An arginine on a loop stood out at the edge of a largely hydrophobic site on the target, a polyketide cyclase/dehydrase from Actinomycetota.

Target sequence: MMSRSIRAEITIQAEPQRVWDILTRFEEYPAWNPFIIRAQGVPRTGERLTLTMKPGKRPMTFRPTVLEASENQTLEWLGRLGIPGIFDGQHRFELNPLPGGGTHLIQSEIFSGLLVPLMPKLLDNTQESFRRLNEALAHRVEEN

Starting minibinder, 63 residues: MTVKEILAEAKKLAKGVKNPDDIVIFLSYLDEDKSDDNEEDKKAILEAREDLVELAKKKKKKQ

Computed backbone of the complex, before any changes:
């Protein structure tokens, strides 16, 4: 099975709980998130979300299932394009506390499935979108 | 598998999809300029996109 992973990291000058609160306040995403421009649902394992993402010029809507929502630690979901195995994206946010205060955030995704070789431009745009999301999240969190 | 074979298999799987919105999401992932070095692949992707648009319309009308 073809796969590709992407990863973007940032250090945020706030404790993990503050980062988690903003990351999981889905109704506010349109106000700050340049990549996930709308989000609906509950951040709880097994729940299905509705996410509108804009990695390029066209917004795209996904209905992933939450795989993990460990408070202040991990938010992870699996997006599946129609049926299993055609194109899956396992999207993960990891929050790690830093010894002197602050949070190291890792945003990553594993893309897998039949169609991964046909979508290199989407994957590259998503890599840049992860960086922009991370920066916008840090900015919003650190405003206080 | 070749690009044509991948696309044929993807179209076959899309025919079994219940919700036409899932086909629309799939279309947003298809990258028509996947490779600058193969015009036949670009043409195949464009044709598959057109076929999938029509498939999604047909499924919407039946619901």
């Amino acid at each position: 099975m073809m796969s590709r992973s992407i990863r973007a990291e940032i250090t945020i000058q706030a404790e993990p709980q503050r980062v988690w609160d903003i990351l999981t306040r889905f109704e506010e995403y349109p106000a700050w998130n340049p990549f996930i421009i709308r989000a609906q649902g509950v951040p709880r394992t097994g729940e299905r979300l509705t996410l509108t993402m804009k990695p390029g010029k066209r917004p795209m809507t996904f209905r992933p299932t939450v795989l993990e929502a460990s408070e202040n630690q991990t938010l992870e979901w699996l997006g599946r394009l129609g049926i299993p195995g055609i194109f899956d994206g396992q999207h993960r946010f990891e929050l790690n506390p830093l010894p002197g205060g602050g949070t190291h955030l890792i945003q990553s995704e594993i893309f897998s499935g039949l169609l991964v070789p046909l979508m290199p431009k989407l994957l590259d745009n998503t890599q840049e979108s992860f960086r922009r999301l991370n920066e916008a999240l840090a900015h919003r969190v650190e405003e206080n | 598998m070749t690009v044509k074979e991948i696309l044929a298999e993807a179209k076959k799987l899309a025919k079994g999809v219940k919700n036409p919105d899932d086909i629309v999401i799939f279309l947003s992932y298809l990258d028509e300029d996947k490779s600058d070095d193969n015009e036949e692949d670009k043409k195949a992707i464009l044709e598959a996109r057109e076929d999938l648009v029509e498939l999604a319309k047909k499924k919407k009308k039946k619901q």

All structures and binding effects described here were computed rather than measured. Initially, the binder's first helix lay against target Ile83, Ile86, Leu114 and Leu118, while its second covered the surface around Leu81 and Met119. Each round mutated the best design so far, termed the parent.

## Round 1: Leu7

Judged against the parent, Leu7 to Gln diminished predicted binding. This first-helix leucine had rested on target Leu118, and the variant could not be placed reliably. A polar amide may have been a poor substitute at this hydrophobic contact.

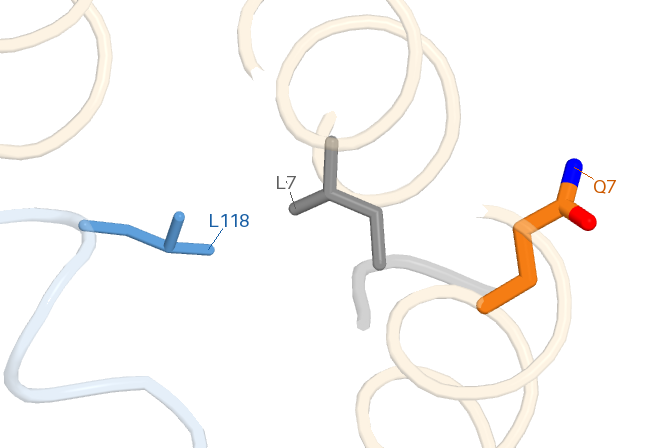
Leu7 to Gln beside target Leu118, with the old side chain gray, the new one orange and target residues blue. Dashes in these pictures mark polar contacts in a single prediction; the text counts only contacts that most of the models share.

## Round 2: Arg49

With Arg49 to Phe, modelled binding weakened. The third-helix arginine had no stable target contact, and the variant's placement was uncertain, so contacts offered no explanation.

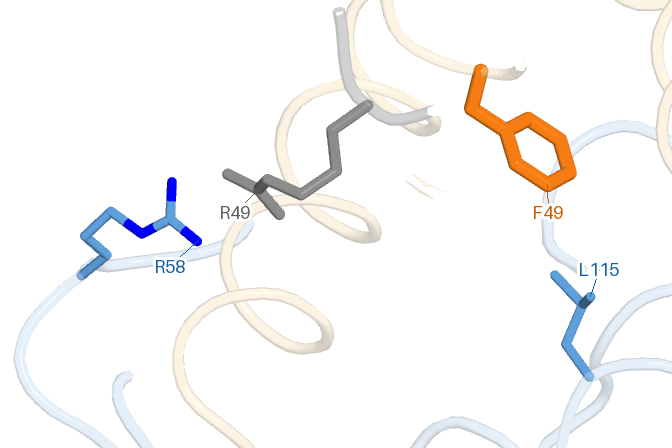
Arg49 to Phe, superimposed on the parent's pose, with target Arg58 and Leu115.

## Round 3: Ile25

Carrying Ile25 to Glu, the binder was predicted to attach more firmly, and it became the parent. This second-helix position gave up packing on target Leu81 and instead grazed Arg58, suggesting a favorable pairing of charges. Binder Ile23 also gained contact with target Ile86, and binder Tyr29 with Arg58.

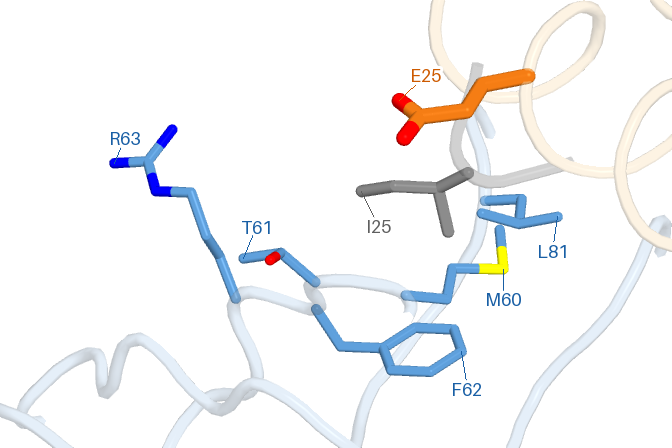
Ile25 to Glu near target Met60, Phe62 and Leu81.

## Round 4: Asp33

Relative to the parent, Asp33 to Glu improved computed binding and was kept. The second-helix aspartate had scarcely reached target Lys121 and Leu122. Glutamate packed against both and Met119, and hydrogen-bonded to the backbone of Lys121 and Leu122. Its extra methylene probably brought the carboxylate within reach of their amide groups.

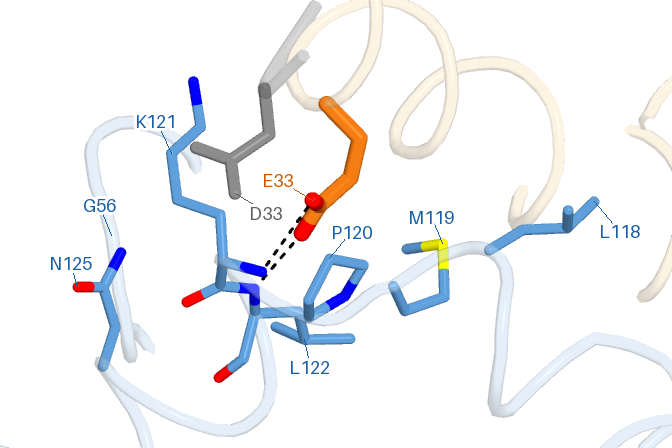
Asp33 to Glu beside target Met119, Lys121 and Leu122.

## Round 5: Val3

With Val3 to Phe, predicted binding weakened sharply. Both side chains met target Leu118 from the start of the first helix, and binder Ala10 gained contact with target Leu115. The ring may have been too bulky, although the contacts did not account for the loss.

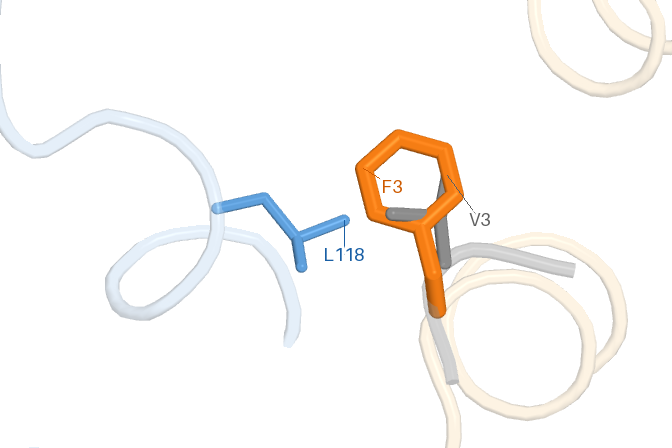
Val3 to Phe beside target Leu118.

## Round 6: Leu13

Carrying Leu13 to Val, the binder was expected to attach less firmly. This first-helix position still touched target Ile83 and Ile86 but lost Leu114, probably because valine was too short to span the patch.

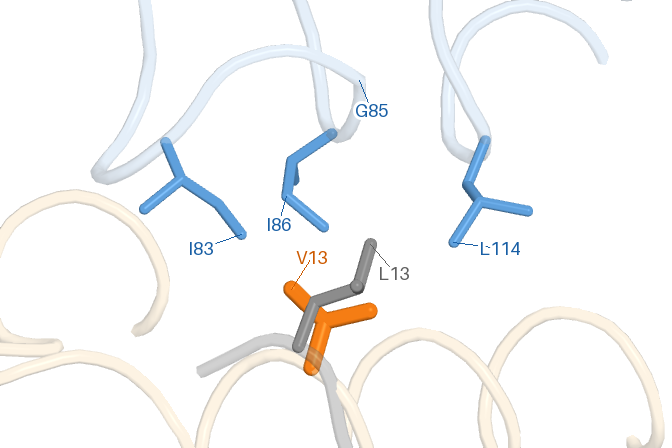
Leu13 to Val with target Ile83, Ile86 and Leu114.

## Round 7: Asp22

Compared with the parent, Asp22 to Met improved modelled binding and was carried forward. The second-helix aspartate had only brushed target Leu81, whereas methionine packed against Leu81 and Phe62. A flexible, nonpolar chain presumably suited this surface better than a charge. Binder Glu25 also gained target Met60, while binder Leu13 exchanged target Ile83 for Gly85.

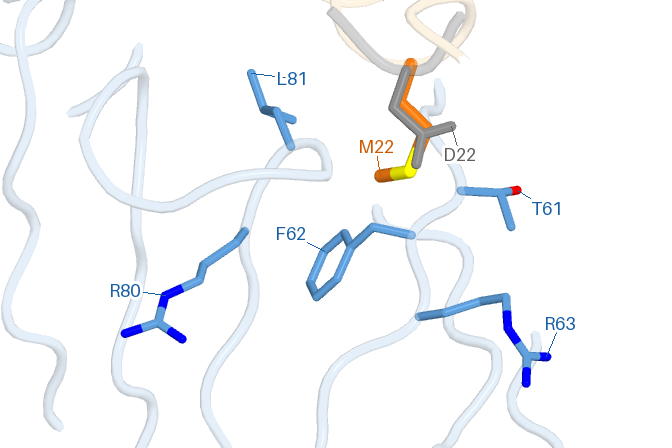
Asp22 to Met beside target Phe62 and Leu81.

## Round 8: Ala10, Phe26 and Glu33

With Ala10 to Glu, Phe26 to Glu and Glu33 to Leu, predicted binding fell steeply, and the binder shifted on the target. Phe26 had contacted target Met60, Leu81, Phe87, Leu115, Met119 and Leu122, but its replacement lay against Ile83 and Ile86. Binder Glu10 also met Ile86, and Leu33 made hydrophobic contacts without the former backbone hydrogen bonds. Losing the central ring was plausibly costly, but no mutation was tested alone.

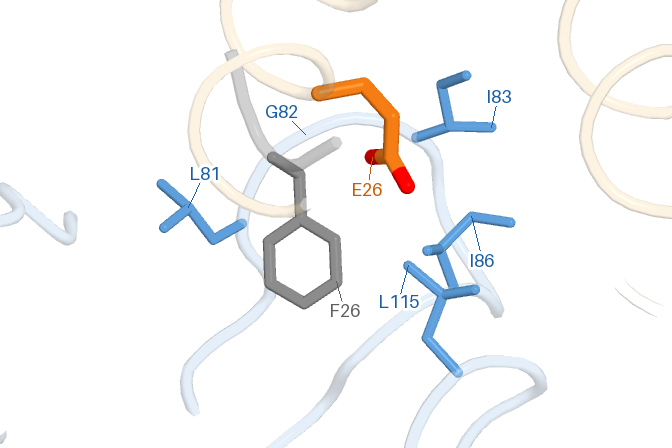
Phe26 to Glu, with the parent superimposed on the new pose, near target Leu81, Ile83 and Ile86.

## Round 9: Leu13

Carrying Leu13 to Ile, the binder was predicted to attach far less firmly. The side chain kept target Ile86 but traded Gly85 and Leu114 for Ile83, and a new hydrogen bond from binder Ser28 to target Arg58 did not compensate. Isoleucine and valine both branch near the backbone and both lost Leu114, suggesting that leucine's shape mattered.

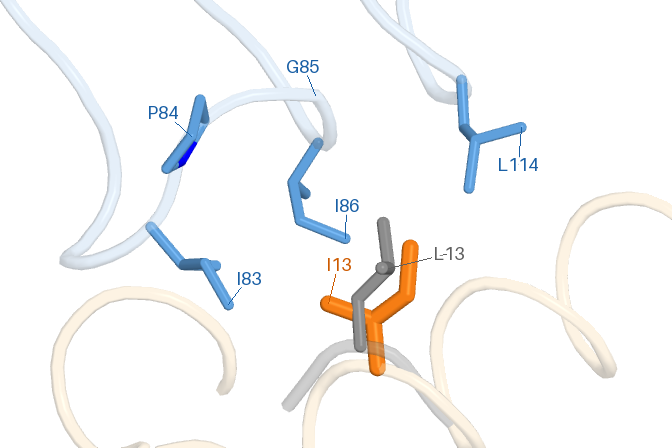
Leu13 to Ile with target Ile83, Gly85, Ile86 and Leu114.

## Round 10: Val17, Ser28 and Lys61

Against the parent, Val17 to Ala, Ser28 to Glu and Lys61 to Ala together improved computed binding, and all were retained. In the binder's loop, Ala17 kept target Ile83 but lost Gly82, while position 61 made no lasting contact either way. Glu28, like serine, lay against target Arg58. Its complementary charge may have helped, although that contribution was not isolated.

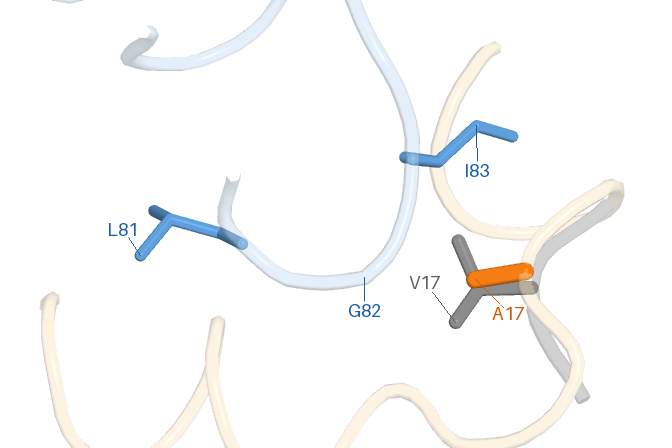
Val17 to Ala near target Gly82 and Ile83.

## Round 11: Asn38

With Asn38 to Pro, modelled binding weakened greatly. Neither residue engaged the target from this binder loop, yet binder Leu13 lost target Gly85, Met22 lost target Met60, and Tyr29 lost its hydrogen bond to the backbone of target Arg58. Proline's restricted backbone may have altered how the helices sat.

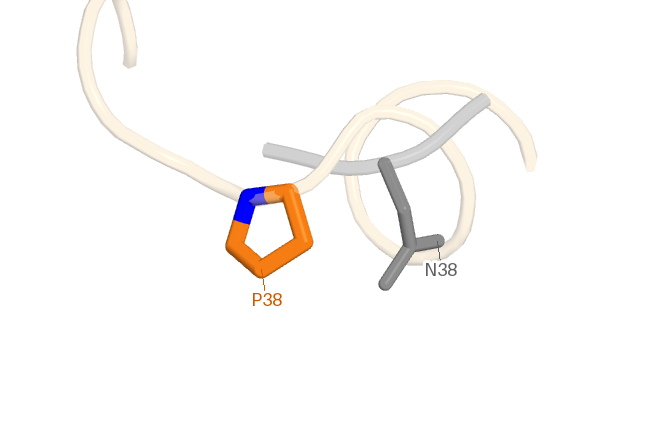
Asn38 to Pro, with no target residue near enough to be drawn.

## Round 12: Ile6 and Ala8

Carrying Ile6 to Val and Ala8 to Glu, the binder was expected to attach more firmly, and both first-helix mutations were kept. Val6 preserved the contacts with target Leu114 and Leu118, and position 8 stayed off the interface. The backbone of binder Glu33 lost a hydrogen bond to target Lys121. These contacts left the gain unexplained.

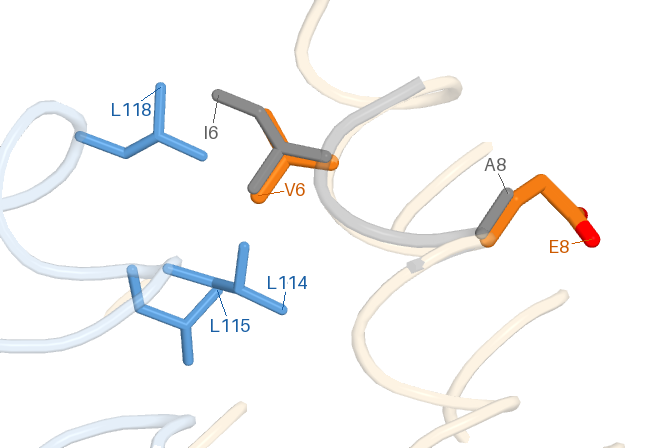
Ile6 to Val and Ala8 to Glu with target Leu114, Leu115 and Leu118.

## Round 13: Glu33

Judged against the parent, Glu33 to Arg greatly diminished predicted binding, and no dependable arrangement of the complex emerged. Arginine's side chain cannot accept hydrogen bonds as glutamate's did from the backbone of target Lys121 and Leu122, and the lysine may also have repelled it.

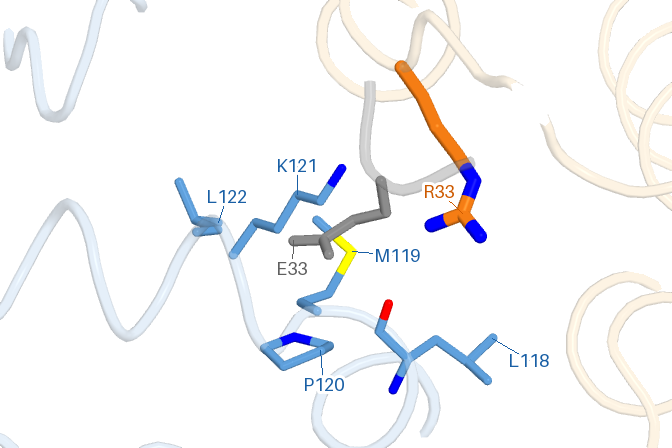
Glu33 to Arg, superimposed on the parent's pose, near target Met119, Lys121 and Leu122.

## Round 14: Met22 and Tyr29

With Met22 to Leu and Tyr29 to Leu, computed binding dropped sharply. Position 22 left target Met60, Phe62 and Leu81 for Gly82. Position 29 kept target Met60 but lost Pro55, Leu122 and Arg58, including the backbone hydrogen bond. Binder Glu32 lost its salt bridge to Arg58, although binder Lys34 gained contact with target Leu118. Either leucine may have lacked the necessary reach.

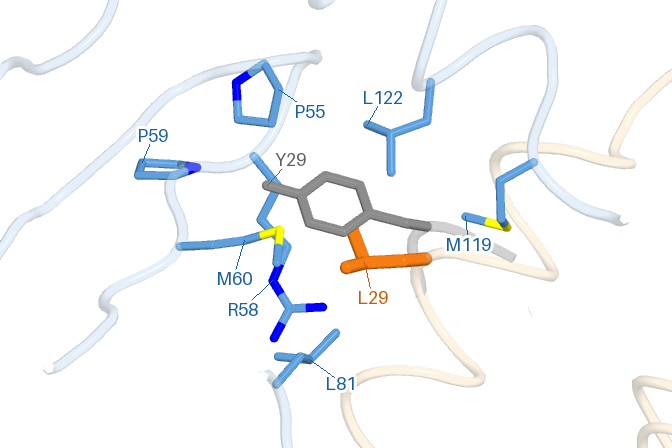
Tyr29 to Leu among target Pro55, Arg58, Met60 and Leu122.

## Round 15: Ala17

Carrying Ala17 to Thr, the binder was predicted to attach about as firmly, so the parent stood. Threonine kept target Ile83 and added a hydrogen bond to the backbone of Gly82, which perhaps merely replaced one to water.

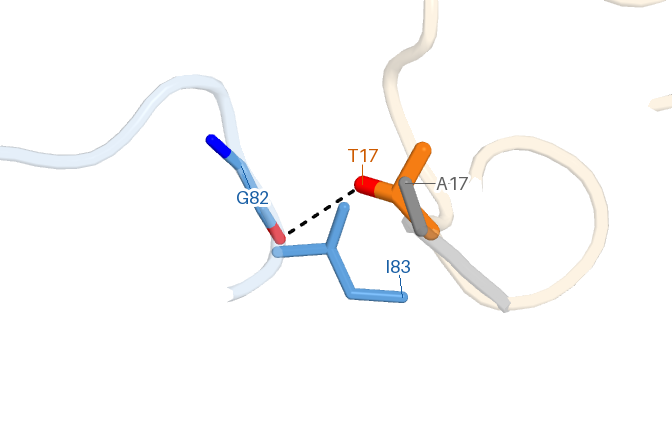
Ala17 to Thr beside target Gly82 and Ile83.

## Round 16: Leu13 and Glu28

Relative to the parent, Leu13 to Val with Glu28 to Phe greatly diminished modelled binding. Val13 only skimmed target Gly82, having lost Gly85, Ile86 and Leu114, and other first-helix contacts rearranged. Phe28 still touched target Arg58 but could not form glutamate's salt bridge. Valine alone had been unfavorable in an earlier parent, and the lost charge may have compounded the effect.

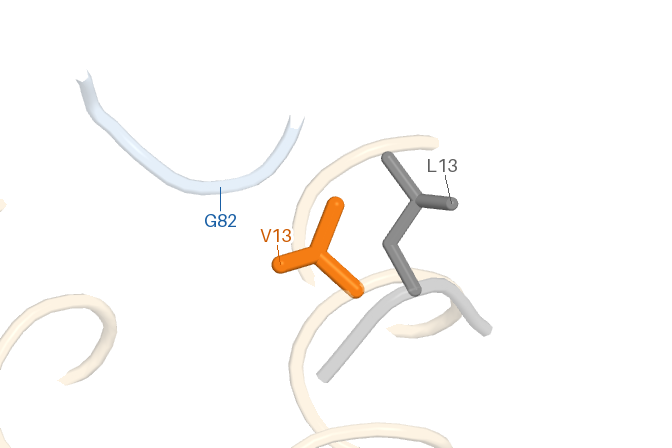
Leu13 to Val, with the parent superimposed on the new pose, near target Gly82.

## The resulting design

The best design came from round 12 and was predicted to bind far better than the start, with a confidently modelled interface. It had acquired Val6, Glu8, Ala17, Met22, Glu25, Glu28, Glu33 and Ala61.

Final sequence: MTVKEVLEEAKKLAKGAKNPDMIVEFLEYLDEEKSDDNEEDKKAILEAREDLVELAKKKKAKQ

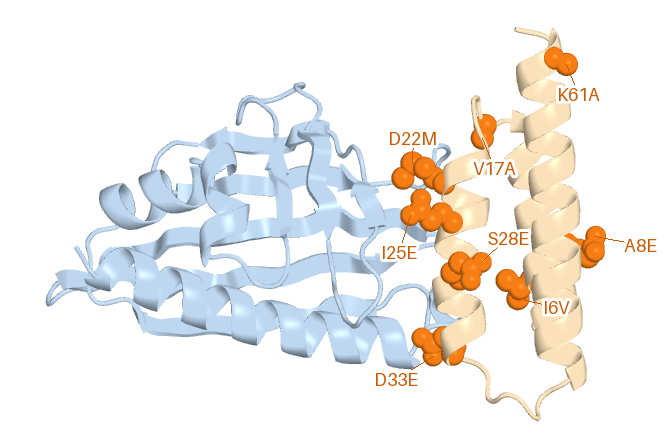
The final complex, with the target pale blue, the binder pale orange and side chains that differ from the start as orange spheres.

The predictions favored a hydrophobic center with an acidic rim. On the binder's second helix, aromatic Phe26 lay amid target Leu81, Phe87 and Met119, flexible Met22 covered target Met60 and Phe62, and Tyr29 hydrogen-bonded to the backbone of target Arg58. On the first helix, compact valines at positions 3 and 6 suited target Leu118, and leucine at 13 bridged target Ile86 and Leu114. At the rim, glutamates at 28 and 32 paired with target Arg58, and glutamate at 33 reached the backbone of target Lys121 and Leu122. Binder position 17 accepted alanine or threonine.

The predictions disfavored phenylalanine at binder positions 3 and 49, glutamine at 7, valine or isoleucine at 13, aspartate at 22, a shorter or positive side chain at 33, and proline at 38. They also argued against removing the rings at 26 and 29 or the charge at 28, although those mutations were tried only in combination with others.